# Designing a nanobody against a DUF503 protein

An exposed strand poses a particular chemical problem: its backbone needs hydrogen-bond partners, while its acidic and hydrophobic side chains need different neighbours within a small space. This site on the DUF503 domain-containing protein from Candidatus Glassbacteria combined such a strand with a polar helix. Structures and outcomes alike were computed, and none was checked by experiment.

Target sequence: MVIGVCTFDLYLAGIHSLKAKRGVLKRLKARIISKFNVSVAEVGAQDSWQRSRLAVAVVSNEQRFANQVLSKVSELVVSNGEVALIDQEMTFF

Starting nanobody: QVQLQESGGGLVQTGGSLRLSCKASGRTIRLYAIAWSRQAPGKQREFVASIRLLSGMRYYSGSVKGRFTVSRDNAKETVYLQMNDLKPEDSAVYYCAADRPSPDGIGGLNAEYWGRGTQVTVSS

Co-folded model of the target and the binder:
Amino acid sequence: MVIGVCTFDLYLAGIHSLKAKRGVLKRLKARIISKFNVSVAEVGAQDSWQRSRLAVAVVSNEQRFANQVLSKVSELVVSNGEVALIDQEMTFF
Amino acid sequence: QVQLQESGGGLVQTGGSLRLSCKASGRTIRLYAIAWSRQAPGKQREFVASIRLLSGMRYYSGSVKGRFTVSRDNAKETVYLQMNDLKPEDSAVYYCAADRPSPDGIGGLNAEYWGRGTQVTVSS
């Protein structure tokens, strides 16, 4: 059993309220969940309207599959026009 | 060919910090991932952390996440492993290795090139 987790540090340009940030994140999370069988949560920077840290997790029997899923999630995040990816890290348990 | 040399091992107290260095050179080195693995006596070699030199993407074992950080300095052709909050179970010979990036995302256990290793000992 492998658990893969990718953390995404995000910048939200032009956002000036927590309400607007929550809207951007809600749409991004919904898109990720609609395309991938993964869990998604904000795990950091909750007090900043221009930053967010999201974690995306996948369970698999194969590390190759977990890496492929999380890499595709990363591509979706990078292509999202409402966020900029500052940094990402991947961890396998 | 790829040349790898580890340094920075030593004896450190529990809770302490150590930084390992891996000098990694070669004509096509930028196309490689540099991975840290470790092996304690009587145990199998285990993956610790890696970094893809072209993209900068970093990978960690869950056992070291939050305590260890892998980084690179391209000008010095060196990859670092910063080890914080060290525990006795971190004691091992640490190896750096170079491999082409692999579909499993981590590499380093069946790597094409290996360093000779550097001993890290964490005392209670």

Numbering ran sequentially along each chain, without an antibody scheme. Initially, binder R58, Y60 and G62 formed backbone hydrogen bonds with target M90 and F92. Binder R58 made salt bridges to target D87 and E89, and binder K65 also paired with the latter. The CDR3 loop met the helix. Each binder mutant was compared with the parent sequence, the best design up to that point.

## 1. G107->I

Binder G107, in CDR3, had no stable target contact. With isoleucine there, computed binding went down, and the mutation was dropped. No reliable pose emerged to explain why.

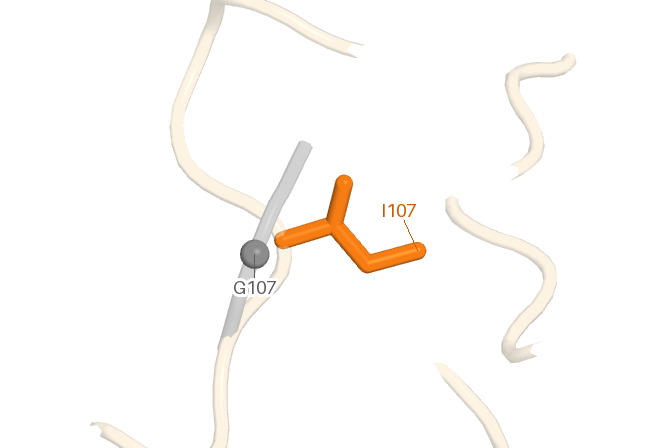
G107->I, with the old residue gray and the new one orange; target residues, otherwise blue, were too distant to draw. Throughout, dashed lines are the polar contacts of just the one model drawn; the text follows the consensus of the predictions, so the two can differ.

## 2. M57->F + G107->I + N110->D

Binder M57, in CDR2, lay against target Q88, E89 and M90, while binder G107 and N110 had no lasting contacts. Computed binding went up, and this became the parent sequence. F57 rested on target L85, D87 and Q88, I107 reached target Q63, and D110 stayed free. The ring may have suited the hydrophobic leucine, though its effect was not isolated. Since G107->I alone had hurt, its companions apparently offset or changed its effect.

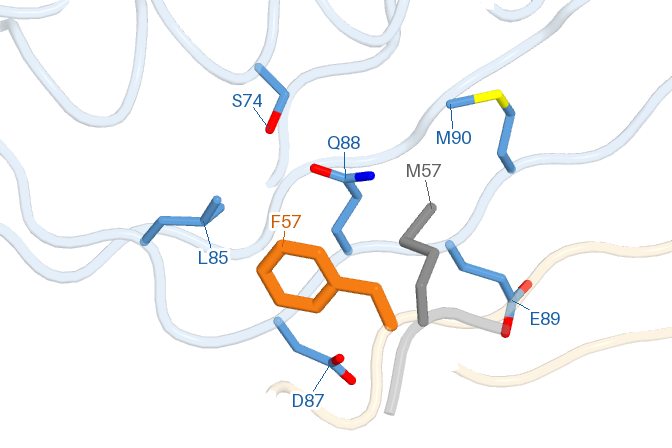
M57->F among target S74, L85, D87, Q88, E89 and M90.

## 3. F57->S + Y59->L + I107->L

Binder F57 covered target L85, D87 and Q88; Y59, also in CDR2, touched target M90 and F92; and I107 met target Q63. Computed binding fell sharply, so the parent sequence stayed. The mutant could not be placed reliably, but losing two aromatic rings plausibly removed packing along the strand.

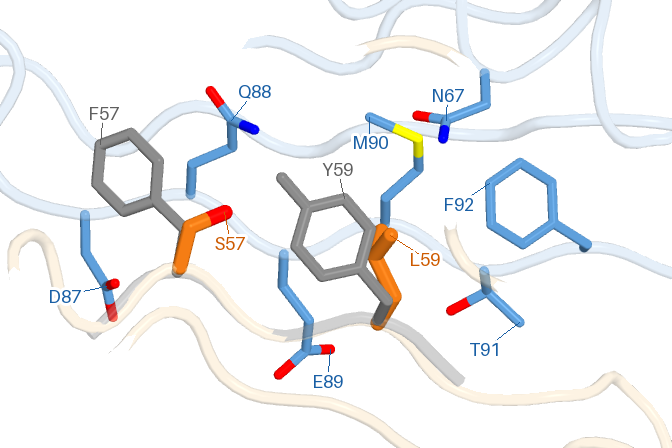
F57->S + Y59->L, overlaid on the earlier pose, near target N67, Q88, M90 and F92.

## 4. F57->M + D99->F + I107->G

Two reversions replaced binder F57, by target L85, and I107, on target Q63. Binder D99, in CDR3, had no regular partner. Computed binding dropped, and nothing was kept. The pose shifted, none of the new residues held a contact, and binder P103 lost its backbone hydrogen bond to target N67. Lost packing or a disturbed loop could have been responsible.

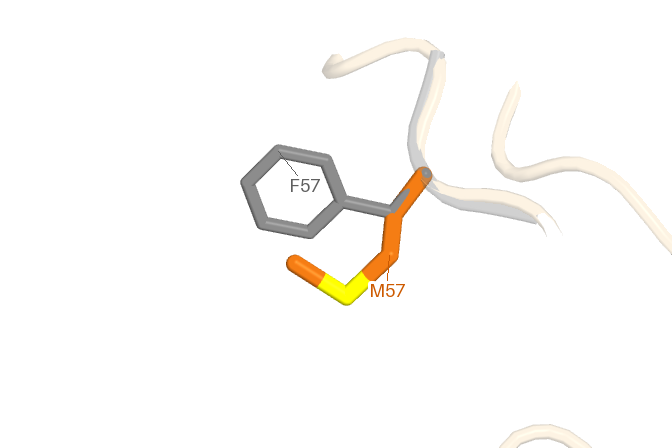
F57->M, with the old binder overlaid on the new pose and no target residue within drawing range.

## 5. P103->A

In CDR3, binder P103 leaned on target Q68 and hydrogen-bonded through its backbone to target N67. Alanine raised computed binding and was carried forward. A103 made no persistent contact, so the contacts did not explain the gain. Removing proline's backbone constraint may have let the loop settle more favorably.

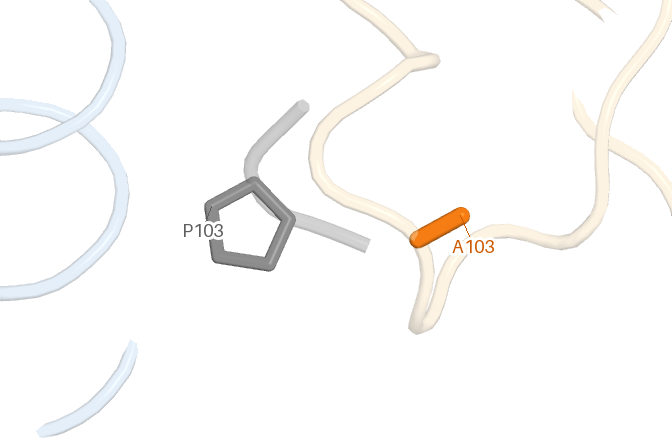
P103->A, with the old binder overlaid on the new pose and no target residue near enough to show.

## 6. Y59->I + D104->T

Binder Y59 touched target M90 and F92, while D104 formed a salt bridge with target R64 and a hydrogen bond with target Q68. A large fall in computed binding ruled this pair out. I59 kept both neighbours, but T104 merely rested on target Q68, and binder F57 traded target L85 and D87 for E89 and M90. The lost charge pair and altered packing were both plausible causes.

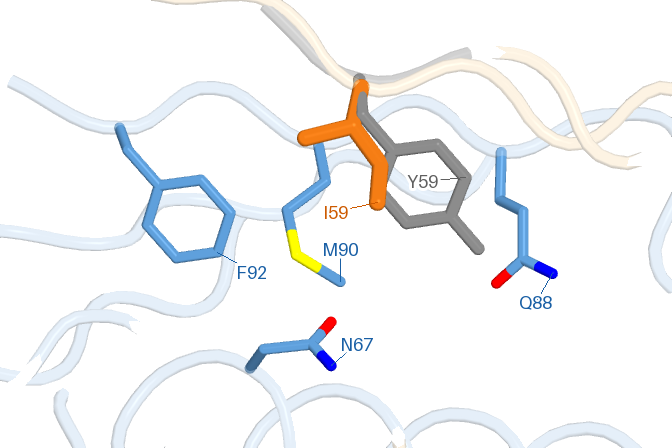
Y59->I beside target N67, Q88, M90 and F92.

## 7. R30->S + S102->H

Neither binder R30, in CDR1, nor S102, in CDR3, consistently touched the target. Computed binding rose, and both mutations entered the parent sequence. The new residues also lacked stable contacts, and binder Y59 lost its packing against target F92. The contacts left the improvement unexplained.

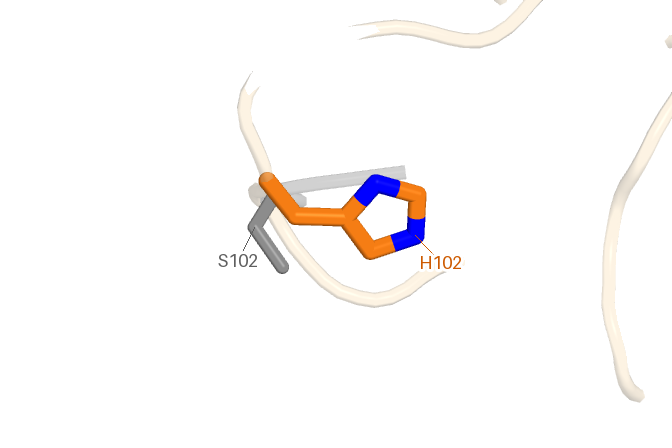
S102->H, with no target residue close enough to draw.

## 8. Y59->R + A103->I + D104->N

Binder Y59 sat on target M90, A103 grazed target Q68, and D104 now only brushed target R64 and Q68. Computed binding went down steeply, and the mutant was discarded. R59 hydrogen-bonded to target N67 and S71 and lay against target M90 and F92; I103 and N104 met target Q68 and R64, respectively. However, binder F57 left target L85 and D87, and binder R58 lost a backbone hydrogen bond to target Q88. The added contacts probably could not repay a poorer fit along the strand.

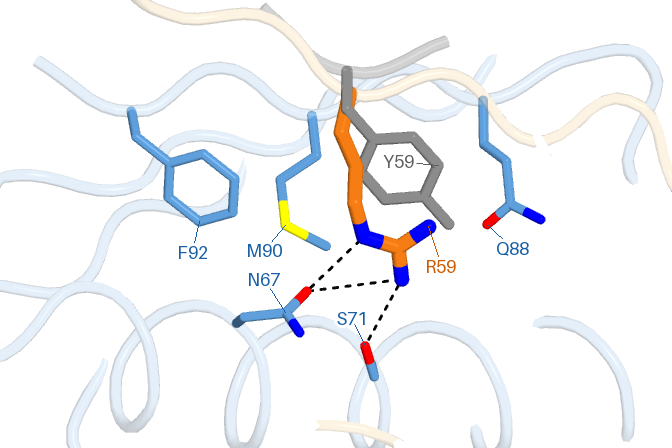
Y59->R with target N67, S71, Q88, M90 and F92.

## 9. F57->M + A103->P

These reversions replaced the binder's ring on target L85, D87 and Q88, and its alanine skimming target Q68. Together they sent computed binding far down and were rejected. No dependable pose was found, though the loss agreed with the earlier gains from mutants carrying the opposite mutations.

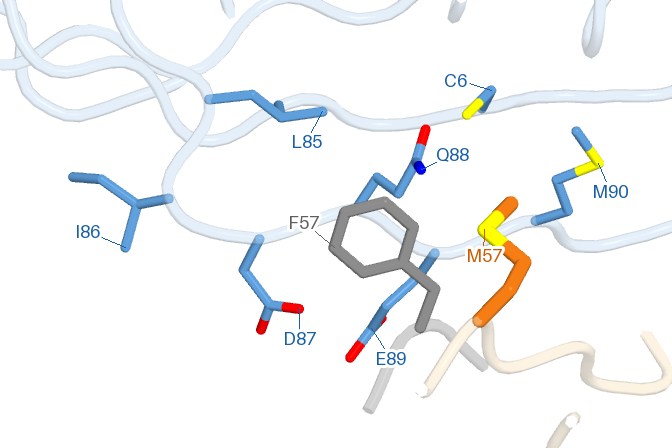
F57->M near target C6 and the strand from L85 to M90.

## 10. F57->L + Y59->N

Binder F57 contacted target L85, D87 and Q88, and Y59 contacted target M90. The drop in computed binding was large, leaving the parent sequence in place. The pose was uncertain, but as in mutant 3, smaller side chains may have failed to replace the two broad rings.

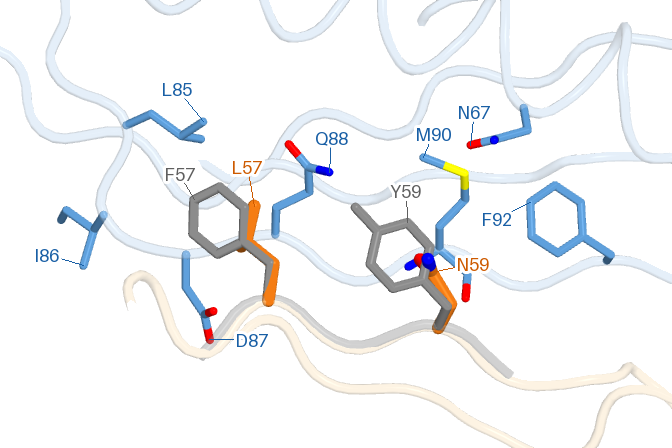
F57->L + Y59->N, overlaid on the earlier pose, near target N67, L85, Q88, M90 and F92.

## 11. D104->E + G105->P + I106->V

These CDR3 residues lightly touched the helix: D104 at target R64 and Q68, G105 at target R64 and N67, and I106 at target Q63 and R64. Computed binding declined, and the mutations were set aside. E104 grazed target S71, P105 packed against target N67 with a backbone hydrogen bond, and V106 held no contact. Proline may have restricted the loop at a cost exceeding the new bond's value.

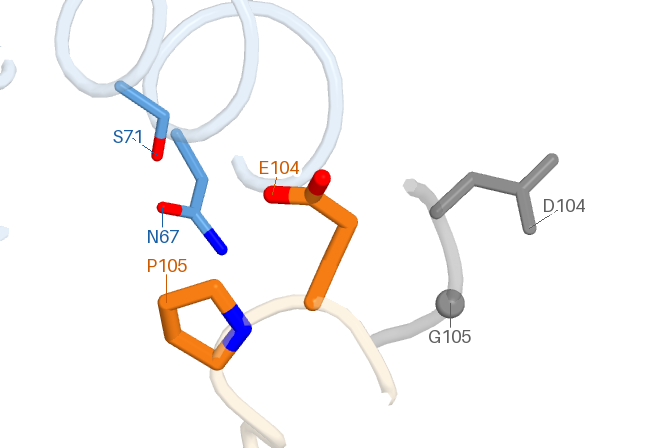
D104->E + G105->P by target N67 and S71, with the old binder overlaid on the new pose.

## 12. F57->Y + A103->T + I106->V

Binder F57 occupied the patch around target L85, while binder A103 and I106 skimmed the helix. Computed binding came out much lower, so none of these was retained. Without a trustworthy pose, the added hydroxyl at position 57 was no clearer a cause than the two loop mutations.

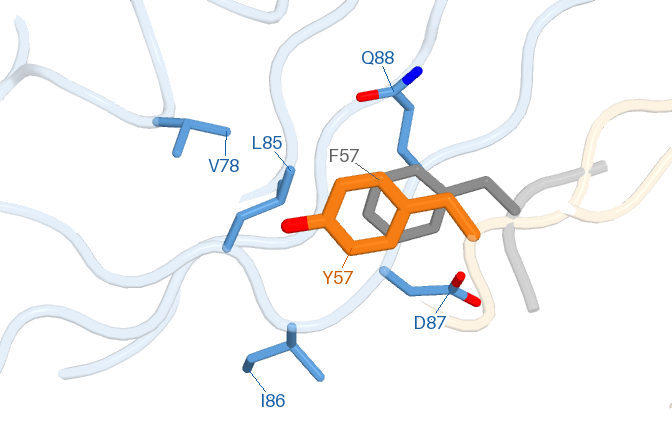
F57->Y beside target V78, L85, I86, D87 and Q88.

## 13. D104->N + G105->I

Binder D104 brushed target R64 and Q68, and G105 brushed target R64 and N67. This pair cut computed binding heavily and was abandoned. The complex could not be modelled with confidence. Removing a negative charge near arginine, or crowding the loop with a branched side chain, might have contributed.

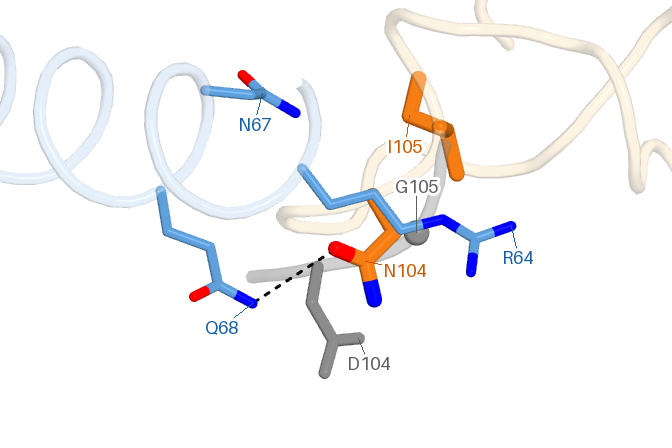
D104->N + G105->I near target R64, N67 and Q68.

## 14. G105->L

Only binder G105, in glancing contact with target R64 and N67, was changed. Computed binding went down, and glycine stayed. L105 found no stable partner. With the proline and isoleucine mutants, this suggested that the loop benefited from glycine's small size or backbone freedom.

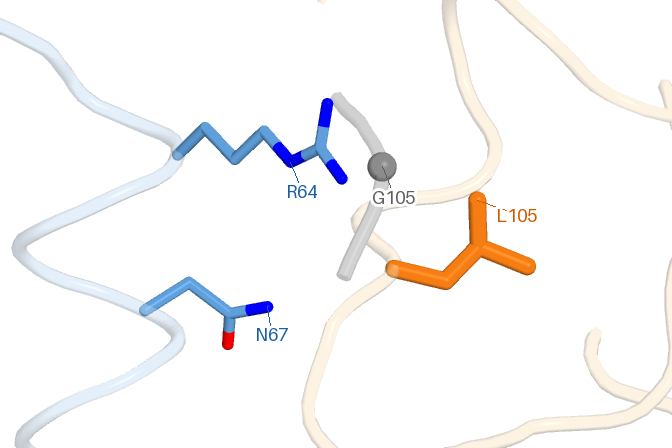
G105->L beside target R64 and N67.

## 15. Y59->F

This mutation removed just the hydroxyl from binder Y59, which rested on target M90. Computed binding dropped steeply, so tyrosine was retained. F59 still touched target M90, leaving no obvious explanation in the contacts. The hydroxyl may have helped position the ring or suited its polar surroundings.

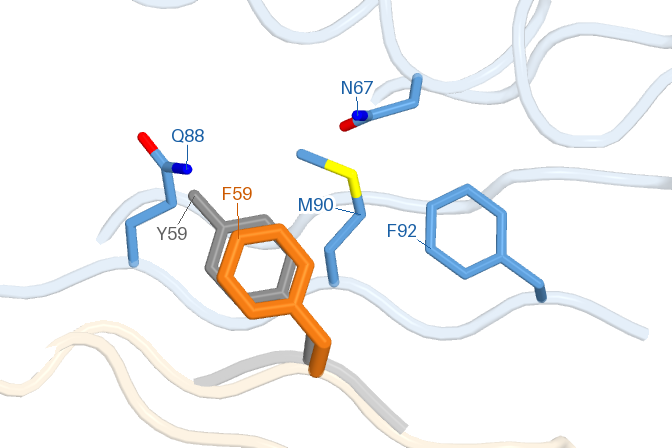
Y59->F among target N67, Q88, M90 and F92.

## 16. F57->M + A103->P + I107->G

Binder F57 lay on target L85, D87 and Q88, A103 grazed target Q68, and I107 by now rested on target N67 and F92. Reverting all three lowered computed binding greatly, and the parent sequence stood. M57 returned to target Q88, E89 and M90, while P103 and G107 held no contacts. Binder D104 gained a backbone hydrogen bond to target N67, but binder R58 lost its own to target Q88. Poorer strand pairing and packing probably outweighed the gain.

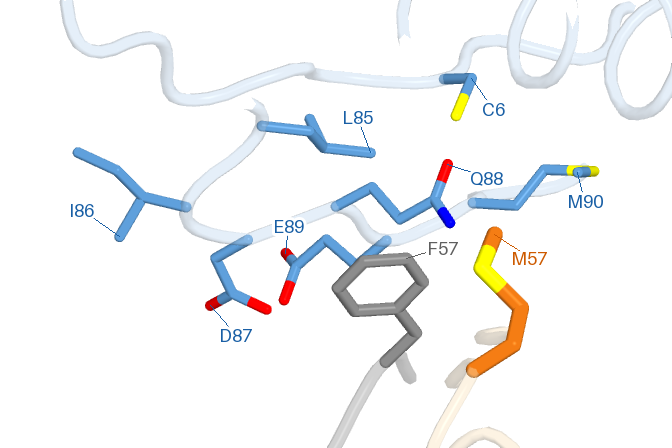
F57->M alongside target C6 and residues L85 through M90.

## The resulting design and what the target favored

Mutant 7 was best overall, with a confidently predicted interface and computed binding far above the start. It carried R30->S + M57->F + S102->H + P103->A + G107->I + N110->D.

Final sequence: QVQLQESGGGLVQTGGSLRLSCKASGRTISLYAIAWSRQAPGKQREFVASIRLLSGFRYYSGSVKGRFTVSRDNAKETVYLQMNDLKPEDSAVYYCAADRPHADGIIGLDAEYWGRGTQVTVSS

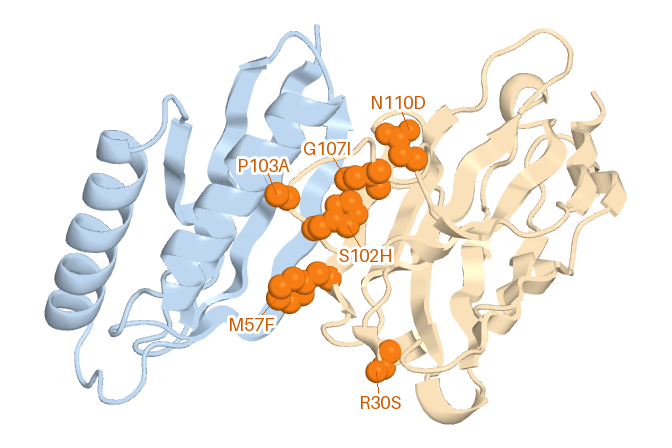
The final complex, with the target pale blue, the binder pale orange and side chains differing from the start as orange spheres.

The predictions favored a binder that paired with the strand. Binder R58, Y60 and G62 supplied backbone hydrogen bonds to target Q88, M90 and F92, while positive side chains at binder 58 and 65 matched the acidic patch of target D87 and E89. These positions were never mutated, so their importance was inferred from structure.

Around that pairing, the predictions preferred phenylalanine at binder 57, reaching target L85, and specifically tyrosine at binder 59, over target M90. In CDR3 they favored alanine over proline at 103, and glycine at 105. Binder D104 near target R64 and hydrophobic I107 against target N67 and F92 belonged to the favored combination, although support for them, as for F57, came only from combined mutations. The changes to avoid, by these predictions, were losing the CDR2 rings or the tyrosine hydroxyl, enlarging position 105, and gaining helix contacts at the expense of strand pairing.